# Reshaping an antibody against an NYN domain-containing protein

A lysine on a loop of the target, an NYN domain-containing protein from Acidobacteriota, lies against both chains of the starting antibody Fv. A glutamate follows it, and a patch of phenylalanines sits nearby.

Target sequence: MGYLIDGNNLMKTLGVNTRKALLDKLFGLAKLKQVSVVFDGGEENFFPHGSSYKGIKVFYSRNSDADSFIKSFVEGSKERHTLVVVTSDLELASYCRRCGAKTISTKDFSSKLKKLKVEKNEKEDLTVKPEEISQWMRYFGVDEND

Starting design: VH: QVQLQESGPGLVAPSQSLSITCTVSGFSLTDNAVNWVRQPPGKGLEWLGMILTDGGTDYNSALKSRLSISKDNSKSQVFLKMNSLHTDDTARYYCAREDWNYVDYWGQGTTLTVSS VL: DIVLTQSPASLSASVGETVTITCRASGNVKIFLAWYQQKQGKSPQLLVYYIDYLADGVPSRFSGSGSGTQYSLKINSLQPEDFGSYYCQHTFGSGYTFGGGTKLEIK

Backbone model:
């Protein structure tokens, strides 16, 4: 498993206005771990539901909300202990931890993400360099043995 | 390109054991669980079990006493073993990748015939 | 273990008709209900996941619905390429199971 992110809350925390801008900031992490983002509301043509954008799986809550989607997923996942839920909802975070998942606030996640921003050439491969991989693993609390 | 390919013995006698290997490419076994599913001729799909990214397993409760699933992450291989075969075990055996709690890629399957 | 009871077991329909296949679970499976299509001689393919989300490339004439223990797959305006077998599956917690399947035949 990997990261399960409340996309709209993280967008607000990062101050980005488009779903693409959010997903672009997650590319470096997506090279290390599986990343899924749940957006509130309906899908867009550019990022259809269930599609993968540069290694990031995109979901929409449609007739629900992102917190409810995340709660249901954690409840039923056998691999919840390998999951890091990114949410600003304290009740959801507490619920996910009681189920056995790890959590990080959108504020803490965004701060660490900015510090670990992967330098990349827009015309080059989006490959994360080996030394940057170690930084990403340390900053996001990723434990390959856990 | 995500790919899964099953390789097995084809024909096995009753009471013997089955071993099938699933070789995967395009993803790591440390990132995705793998499921095993079989389909007897002309019949429906039957879930056999799975192996999680950390090596934990879960099995179909009706078959659990005869099943063992293991993997070698470095070789990108998942192994299904089934003991005490019966003719009812004749089926096409699939391995399939699980992503976010649903199966998204299937192998072609390999046919096992259990016959004396 | 949660048992999925799928109905009907077989169904004959004409091109252009709307068909509905049902899947009843013996317990609540939350969001973890998927549908697979299997054409003759082929591996199954993911059609619908998380109750009502279409897999990539699946036509919009397919739709999933349901909650709790009752789920449905609907095919609007049936096309010749839609015949085959359909299976529901739950992936909630432990002991995944498939429904018994529905064979959809063209009249």
């Amino acid at each position: 498993m990997g990261y399960l992110i409340d996309g709209n809350n993280l967008m607000k925390t990062l101050g980005v206005n488009t779903r693409k801008a959010l997903l672009d900031k997650l590319f470096g992490l997506a090279k290390l771990k599986q990343v899924s983002v749940v957006f509130d509301g309906g899908e867009e043509n550019f990022f259809p539901h269930g599609s993968s954008y540069k290694g990031i799986k995109v979901f929409y809550s449609r007739n629900s909300d992102a917190d409810s989607f995340i709660k249901s997923f954690v409840e039923g996942s056998k691999e919840r202990h390998t999951l890091v839920v990114v949410t600003s909802d304290l009740e959801l975070a507490s619920y996910c931890r009681r189920c056995g998942a790890k959590t990080i606030s959108t504020k803490d996640f965004s701060s660490k993400l900015k510090k670990l921003k992967v330098e990349k050439n827009e015309k080059e491969d989006l490959t994360v360099k080996p030394e940057e991989i170690s930084q990403w693993m340390r900053y996001f609390g990723v434990d390959e043995n856990d | 390109q995500v790919q899964l390919q099953e390789s097995g013995p084809g024909l096995v006698a009753p009471s013997q054991s089955l071993s099938i290997t699933c070789t995967v490419s395009g993803f790591s076994l440390t990132d995705n669980a793998v499921n095993w599913v079989r389909q007897p001729p002309g019949k429906g799909l039957e879930w056999l079990g799975m192996i999680l990214t950390d090596g934990g397993t879960d099995y179909n409760s009706a078959l659990k006493s005869r099943l063992s699933i293991s993997k070698d992450n470095s070789k990108s291989q998942v192994f299904l073993k089934m003991n005490s075969l019966h003719t009812d075990d004749t089926a096409r055996y699939y391995c399939a990748r699980e992503d976010w709690n649903y199966v998204d890629y299937w192998g072609q399957g390999t046919t096992l015939t259990v016959s004396s | 273990d949660i048992v999925l009871t799928q109905s009907p077991a077989s169904l004959s329909a004409s091109v252009g008709e709307t068909v509905t296949i049902t899947c009843r679970a013996s317990g609540n499976v939350k969001i973890f209900l998927a549908w697979y299509q299997q054409k003759q001689g082929k591996s199954p393919q993911l059609l619908v996941y998380y109750i009502d989300y279409l897999a990539d490339g699946v036509p919009s004439r397919f739709s999933g619905s349901g909650s709790g223990t009752q789920y449905s797959l609907k095919i609007n305006s049936l096309q010749p390429e839609d015949f085959g077998s359909y299976y529901c599956q739950h992936t909630f917690g432990s002991g995944y199971t498939f429904g018994g399947g529905t064979k959809l035949e063209i009249k």

All structures and outcomes here are computer predictions of binding, not measurements. Numbering is sequential along each chain, not by an antibody scheme. Binder residues are labelled heavy or light, and unlabelled residues are the target's. Each design is made from the template, the best design so far.

## Heavy Y102W and light F92Y

Heavy Y102 in CDR-H3 hydrogen-bonds to K57, and light F92 in CDR-L3 rests against E75 and G76. How do these swaps affect affinity?

No discernible effect is predicted, so the template stays. Heavy W102 has no lasting contact, and light Y92 keeps only G76. The hydrogen bond to K57 seems dispensable.

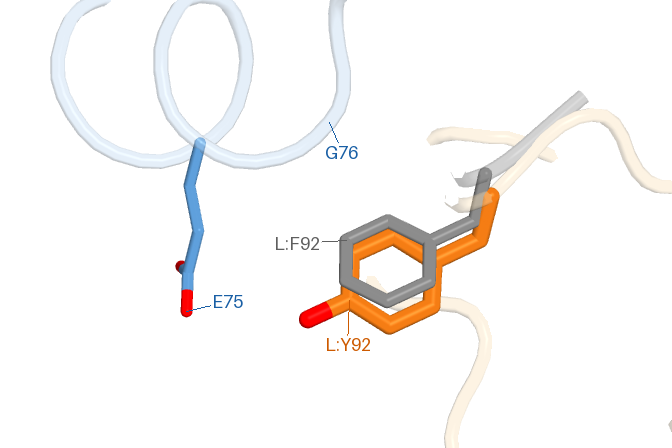
Light F92Y beside E75 and G76, with the old side chain gray, the new one orange and target residues blue. These views use one predicted model apiece and draw its polar contacts as dashes; the text follows the consensus of the predictions, so the two can differ.

## Heavy W100A and light F92S

Heavy W100 in CDR-H3 touches M1, K57, F73 and L83 and hydrogen-bonds to S36, while light F92 meets E75 and G76. If both shrink, which way does binding move?

Probably nowhere: the prediction stays flat, and the template stands. Heavy A100 touches only F73, and light S92 loses steady contact. Apparently neither large ring is essential.

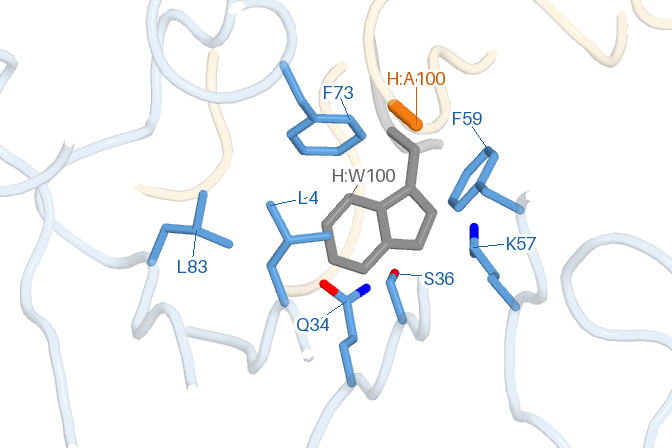
Heavy W100A among S36, K57, F73 and L83.

## Heavy D99K, heavy N101S and light Y50H

In CDR-H3, heavy D99 bonds to Q34 and pairs with K57, and heavy N101 bonds to the G76 backbone. Light Y50 in CDR-L2 lies on F59, F69 and F73. Would this design outcompete the template?

Plausibly not; they are modelled as evenly matched, and nothing carries forward. Heavy K99 disengages, heavy S101 grazes F73 and S77, and light H50 keeps only F59. A new hydrogen bond from light Y53 to R62 may offset the losses.

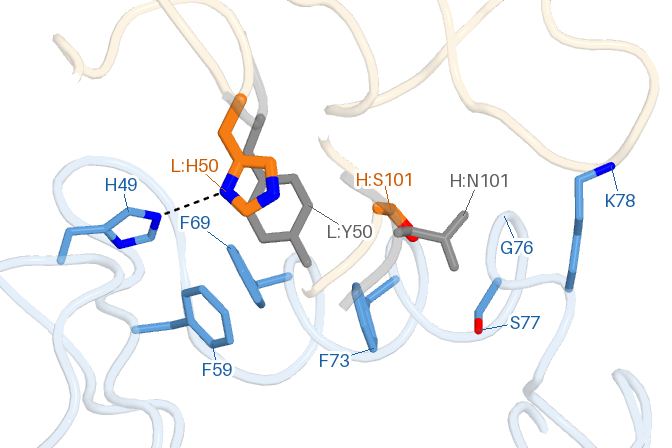
Light Y50H and heavy N101S with F59, F69, F73 and G76.

## Heavy W100E, light Y53N and light G93E

Heavy W100 spans the surface around F73. Light Y53 in CDR-L2 touches H49 and R62 and bonds to the Y60 backbone, while the backbone of light G93 in CDR-L3 bonds to G76 and K78. Would these swaps improve the binder?

Probably not; predicted binding looks unchanged, and the template remains. Heavy E100 touches F73 and bonds to S77, light N53 bonds to H49 and G50, and light E93 retains the K78 bond. New polar contacts may balance those lost.

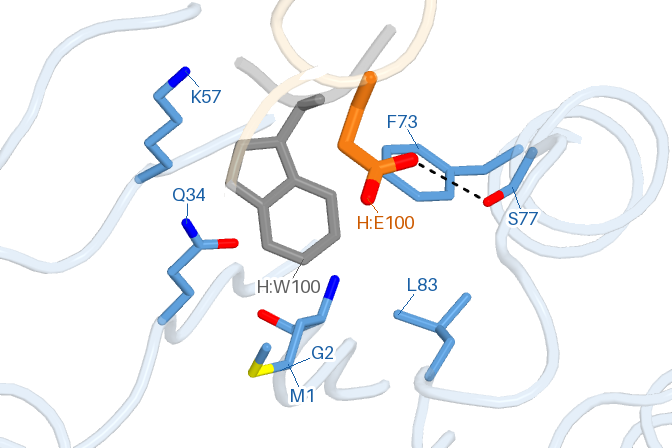
Heavy W100E near K57, F73 and S77.

## Heavy T53Y and light D52E

Heavy T53 in CDR-H2 hydrogen-bonds to E79 through both backbone and side chain. The backbone of light D52 in CDR-L2 bonds to R62. Is binding lost with these swaps?

Yes, predicted binding falls sharply, and both are dropped. No reliable bound arrangement emerges. Tyrosine may be too bulky beside E79, though neither swap is tested alone.

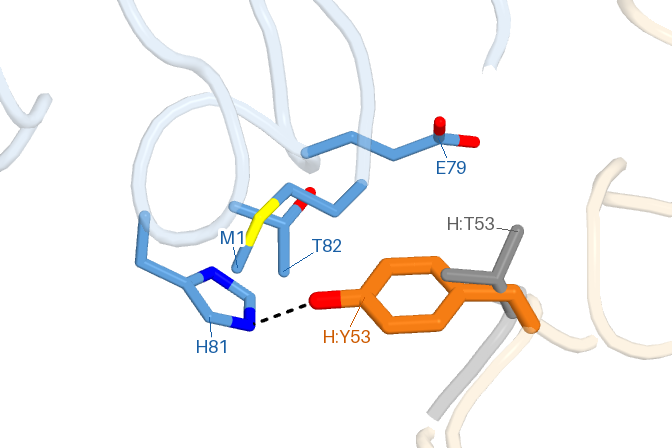
Heavy T53Y with E79, H81 and T82.

## Heavy A33N, light F32N and light Y49T

Heavy A33 in CDR-H1 grazes E79, and light F32 in CDR-L1 covers S72, F73 and G76. Light Y49, a framework residue, touches F59 and bonds to the G50 backbone. What happens to affinity?

Computed affinity decreases greatly, so the template stays. The binder cannot be placed with confidence. Trading two rings for short polar side chains may remove too much packing.

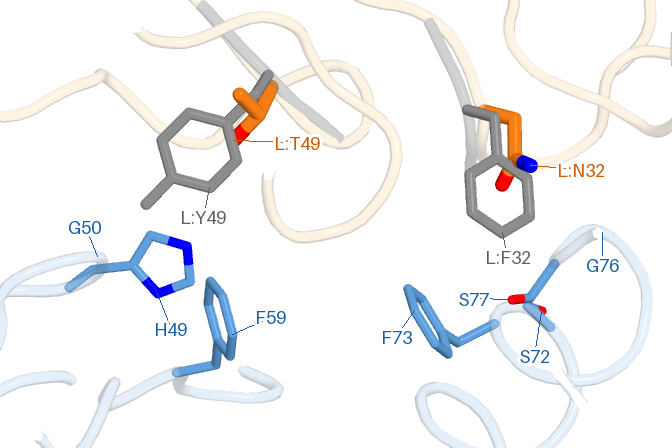
Light F32N and light Y49T, laid onto the earlier design's pose, near G50, F59, S72 and F73.

## Heavy A33R, heavy D99H and light Y50W

Heavy A33 just reaches E79, heavy D99 engages Q34 and K57, and light Y50 covers the phenylalanine patch. If the template acquires these swaps, where does binding go?

Predicted binding holds level, and none is kept. Heavy R33 forms a salt bridge with E79, heavy H99 only leans on Q34, and light W50 covers the same patch. The bridge gained may cancel the one lost at K57.

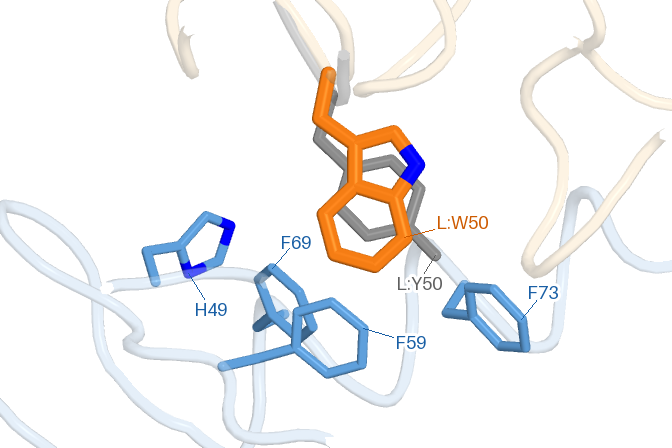
Light Y50W against F59, F69 and F73.

## Heavy W100L and light I31F

Heavy W100 contacts M1, S36, K57, F73 and L83, and light I31 in CDR-L1 touches S72 and F73. Would this design beat the template to the target?

Yes, plausibly: it is predicted to bind better and becomes the template. Heavy L100 settles against K57, F59 and F73, while light F31 meets F69 and S72. Both may fit the hydrophobic patch better, but their contributions cannot be separated.

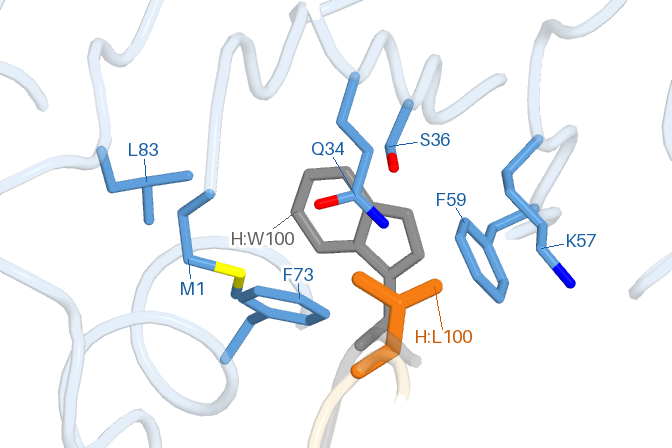
Heavy W100L with K57, F59 and F73.

## Heavy T53I and light K30R

Heavy T53 hydrogen-bonds to E79, and light K30 in CDR-L1 forms a salt bridge with E75. Would these swaps make a better binder?

Probably not; modelled binding is about the same, and the template stands. Heavy I53 keeps the backbone bond and packing with E79, suggesting that the hydroxyl is optional. Light R30 preserves the bridge and adds a bond to S72.

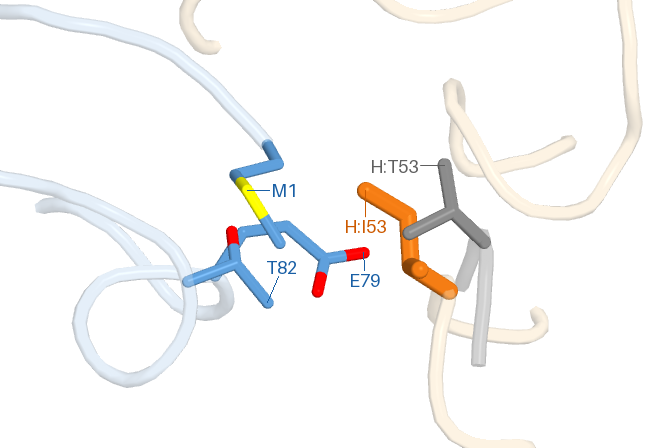
Heavy T53I beside E79 and T82.

## Heavy N101Y and light Y53F

Heavy N101 bonds to the G76 backbone. Light Y53 now lies against H49, G50 and F59 and bonds to the Y60 backbone. Does binding suffer?

Yes, it is predicted to decline steeply, and the swaps are discarded. The complex has no dependable geometry. Serine at heavy 101 and asparagine at light 53 are tolerated in earlier designs, so crowding by the new tyrosine or lost polarity at light 53 could be responsible.

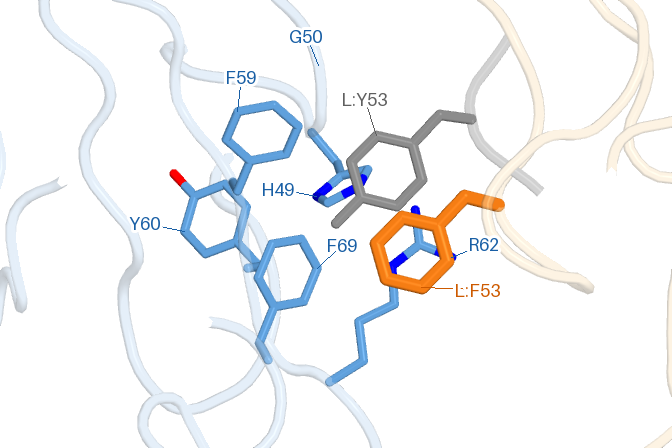
Light Y53F near H49, G50, F59 and Y60.

## Light Y49H and light Y96H

Light Y49 bonds to the G50 backbone, and light Y96 in CDR-L3 flanks K78. What do two histidines do to affinity?

Nothing discernible is predicted, so the template remains. Light H49 loses steady contact, while light H96 still flanks K78. The G50 bond appears expendable.

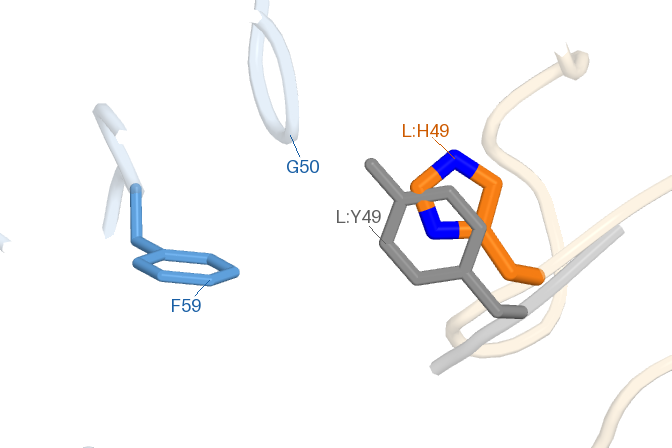
Light Y49H with G50 and F59.

## Light F32T, light F92Y and light S94R

Light F32 covers S72, F73 and G76, light F92 meets E75 and G76, and light S94 in CDR-L3 brushes K78. Which direction would binding take with these swaps?

Downward, by prediction, and they are left behind. Light T32 has no stable contact, light Y92 keeps G76, and light R94 still only brushes K78. Since light F92Y is tolerated earlier, threonine's short reach is a plausible cause.

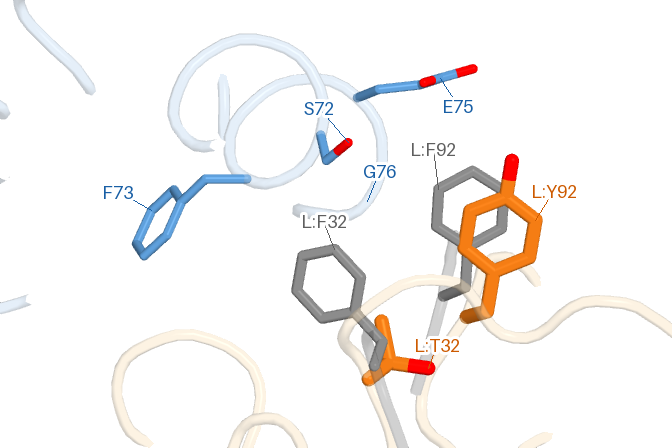
Light F92Y and light F32T around S72, F73, E75 and G76.

## Heavy T53R and light K30I

Heavy T53 holds E79, and light K30 pairs with E75. Would this design win against the template?

No, it is expected to lose by a wide margin, so the template stays. Heavy R53 gains a salt bridge with E79 and a bond to T82, while light I30 merely touches S72. Losing the E75 bridge, accommodating a long arginine, or both may outweigh those gains.

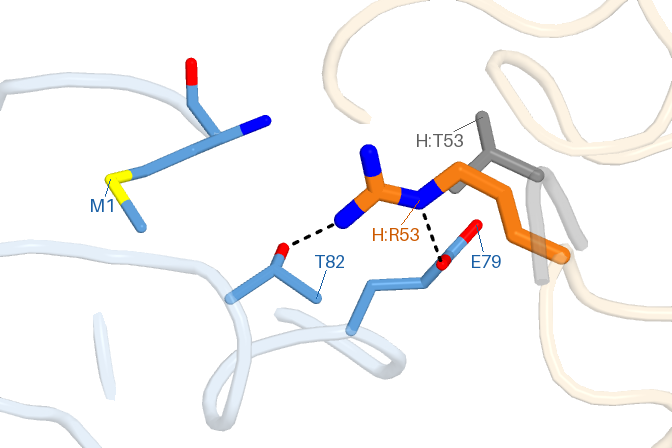
Heavy T53R beside E79 and T82.

## Light Y49F and light Y96W

Light Y49 bonds to the G50 backbone, and light Y96 lies along K78. Would different rings help?

Probably not; computed binding looks unchanged, and neither is kept. Light F49 skims G50 and F59, and light W96 hardly reaches K78. Both positions seem to accept several aromatic side chains.

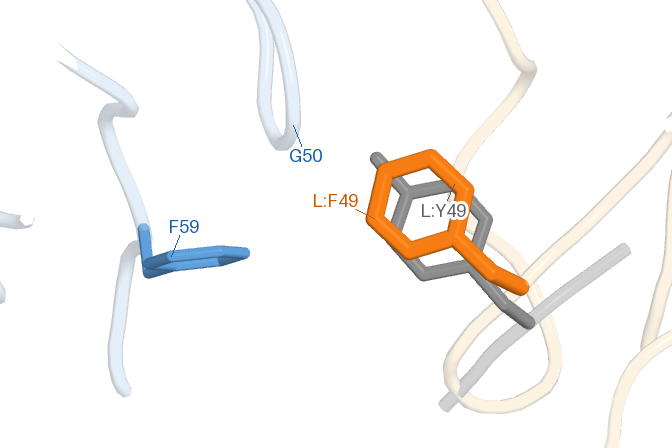
Light Y49F near G50 and F59.

## Heavy A33H and heavy T53K

Heavy A33 sits at the edge of E79, to which heavy T53 hydrogen-bonds. Do these swaps cost binding?

Yes, predicted binding declines, and the template stands. Heavy H33 bonds to E79 and heavy K53 forms a salt bridge with it, but the threonine's hydrogen bonds vanish and heavy L52 loses its E79 contact. Close fit may matter more here than opposite charge.

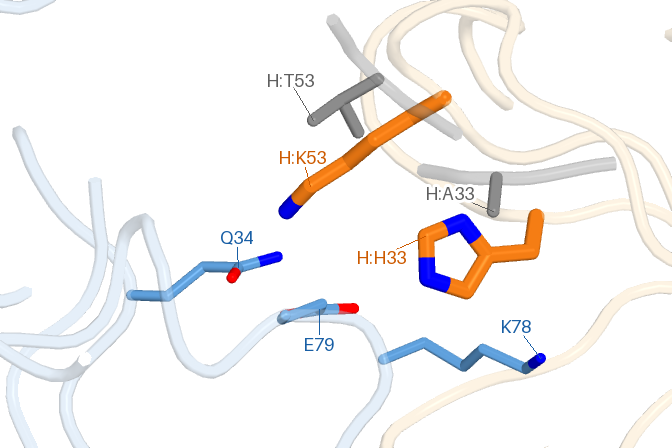
Heavy T53K and heavy A33H with Q34, K78 and E79.

## Heavy D58P, light F32K and light Y50T

Heavy D58 in CDR-H2 forms a salt bridge with K78. Light F32 covers S72, F73 and G76, and light Y50 rests on F59 and F73. How does affinity respond?

Predicted affinity increases greatly, and this design becomes the template. Light K32 hydrogen-bonds to the backbones of S72, F73 and E75 and touches S77. Heavy P58 and framework residue heavy W47 press against K78, while light T50 meets F59 and F69.

Lysine may cap backbone carbonyls at the helix end that asparagine and threonine are too short to reach, and proline may suit the hydrocarbon stem of K78. The swaps arrive together, so none earns sole credit.

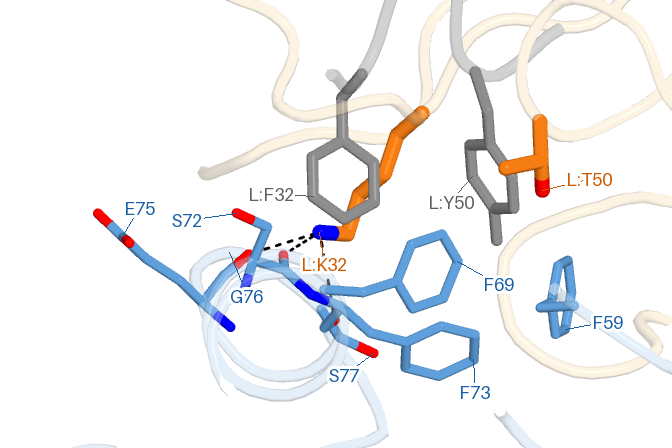
Light F32K and light Y50T with F59, F69, S72, F73 and E75.

## The resulting design

This last design is the best overall, with far better predicted binding than the start. It carries heavy D58P, heavy W100L, light I31F, light F32K and light Y50T.

Final design: VH: QVQLQESGPGLVAPSQSLSITCTVSGFSLTDNAVNWVRQPPGKGLEWLGMILTDGGTPYNSALKSRLSISKDNSKSQVFLKMNSLHTDDTARYYCAREDLNYVDYWGQGTTLTVSS VL: DIVLTQSPASLSASVGETVTITCRASGNVKFKLAWYQQKQGKSPQLLVYTIDYLADGVPSRFSGSGSGTQYSLKINSLQPEDFGSYYCQHTFGSGYTFGGGTKLEIK

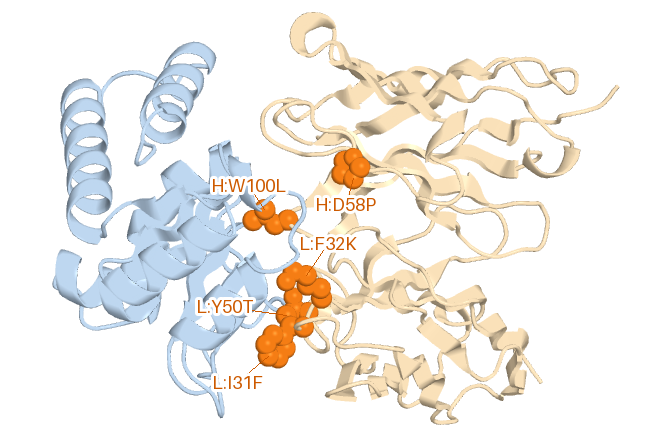
The whole final complex, with the target pale blue, the binder pale orange and changed side chains as orange spheres.

## What this target wants

The predictions favor hydrophobic cover for F59, F69 and F73, supplied by leucine at heavy 100, phenylalanine at light 31 and threonine at light 50. They favor a long hydrogen-bond donor, lysine, at light 32, and nonpolar surfaces around K78 from heavy W47, heavy M50, heavy L52, heavy P58 and light Y96. At E79 they prefer a compact, branched residue at heavy 53, and opposite E75 a positive charge at light 30.

They disfavor designs with long or bulky side chains at heavy 53, short polar ones at light 32, or heavy N101Y paired with light Y53F. No design that adds a salt bridge to E79 improves predicted binding. Because every design combines swaps, each preference for a single position remains an inference.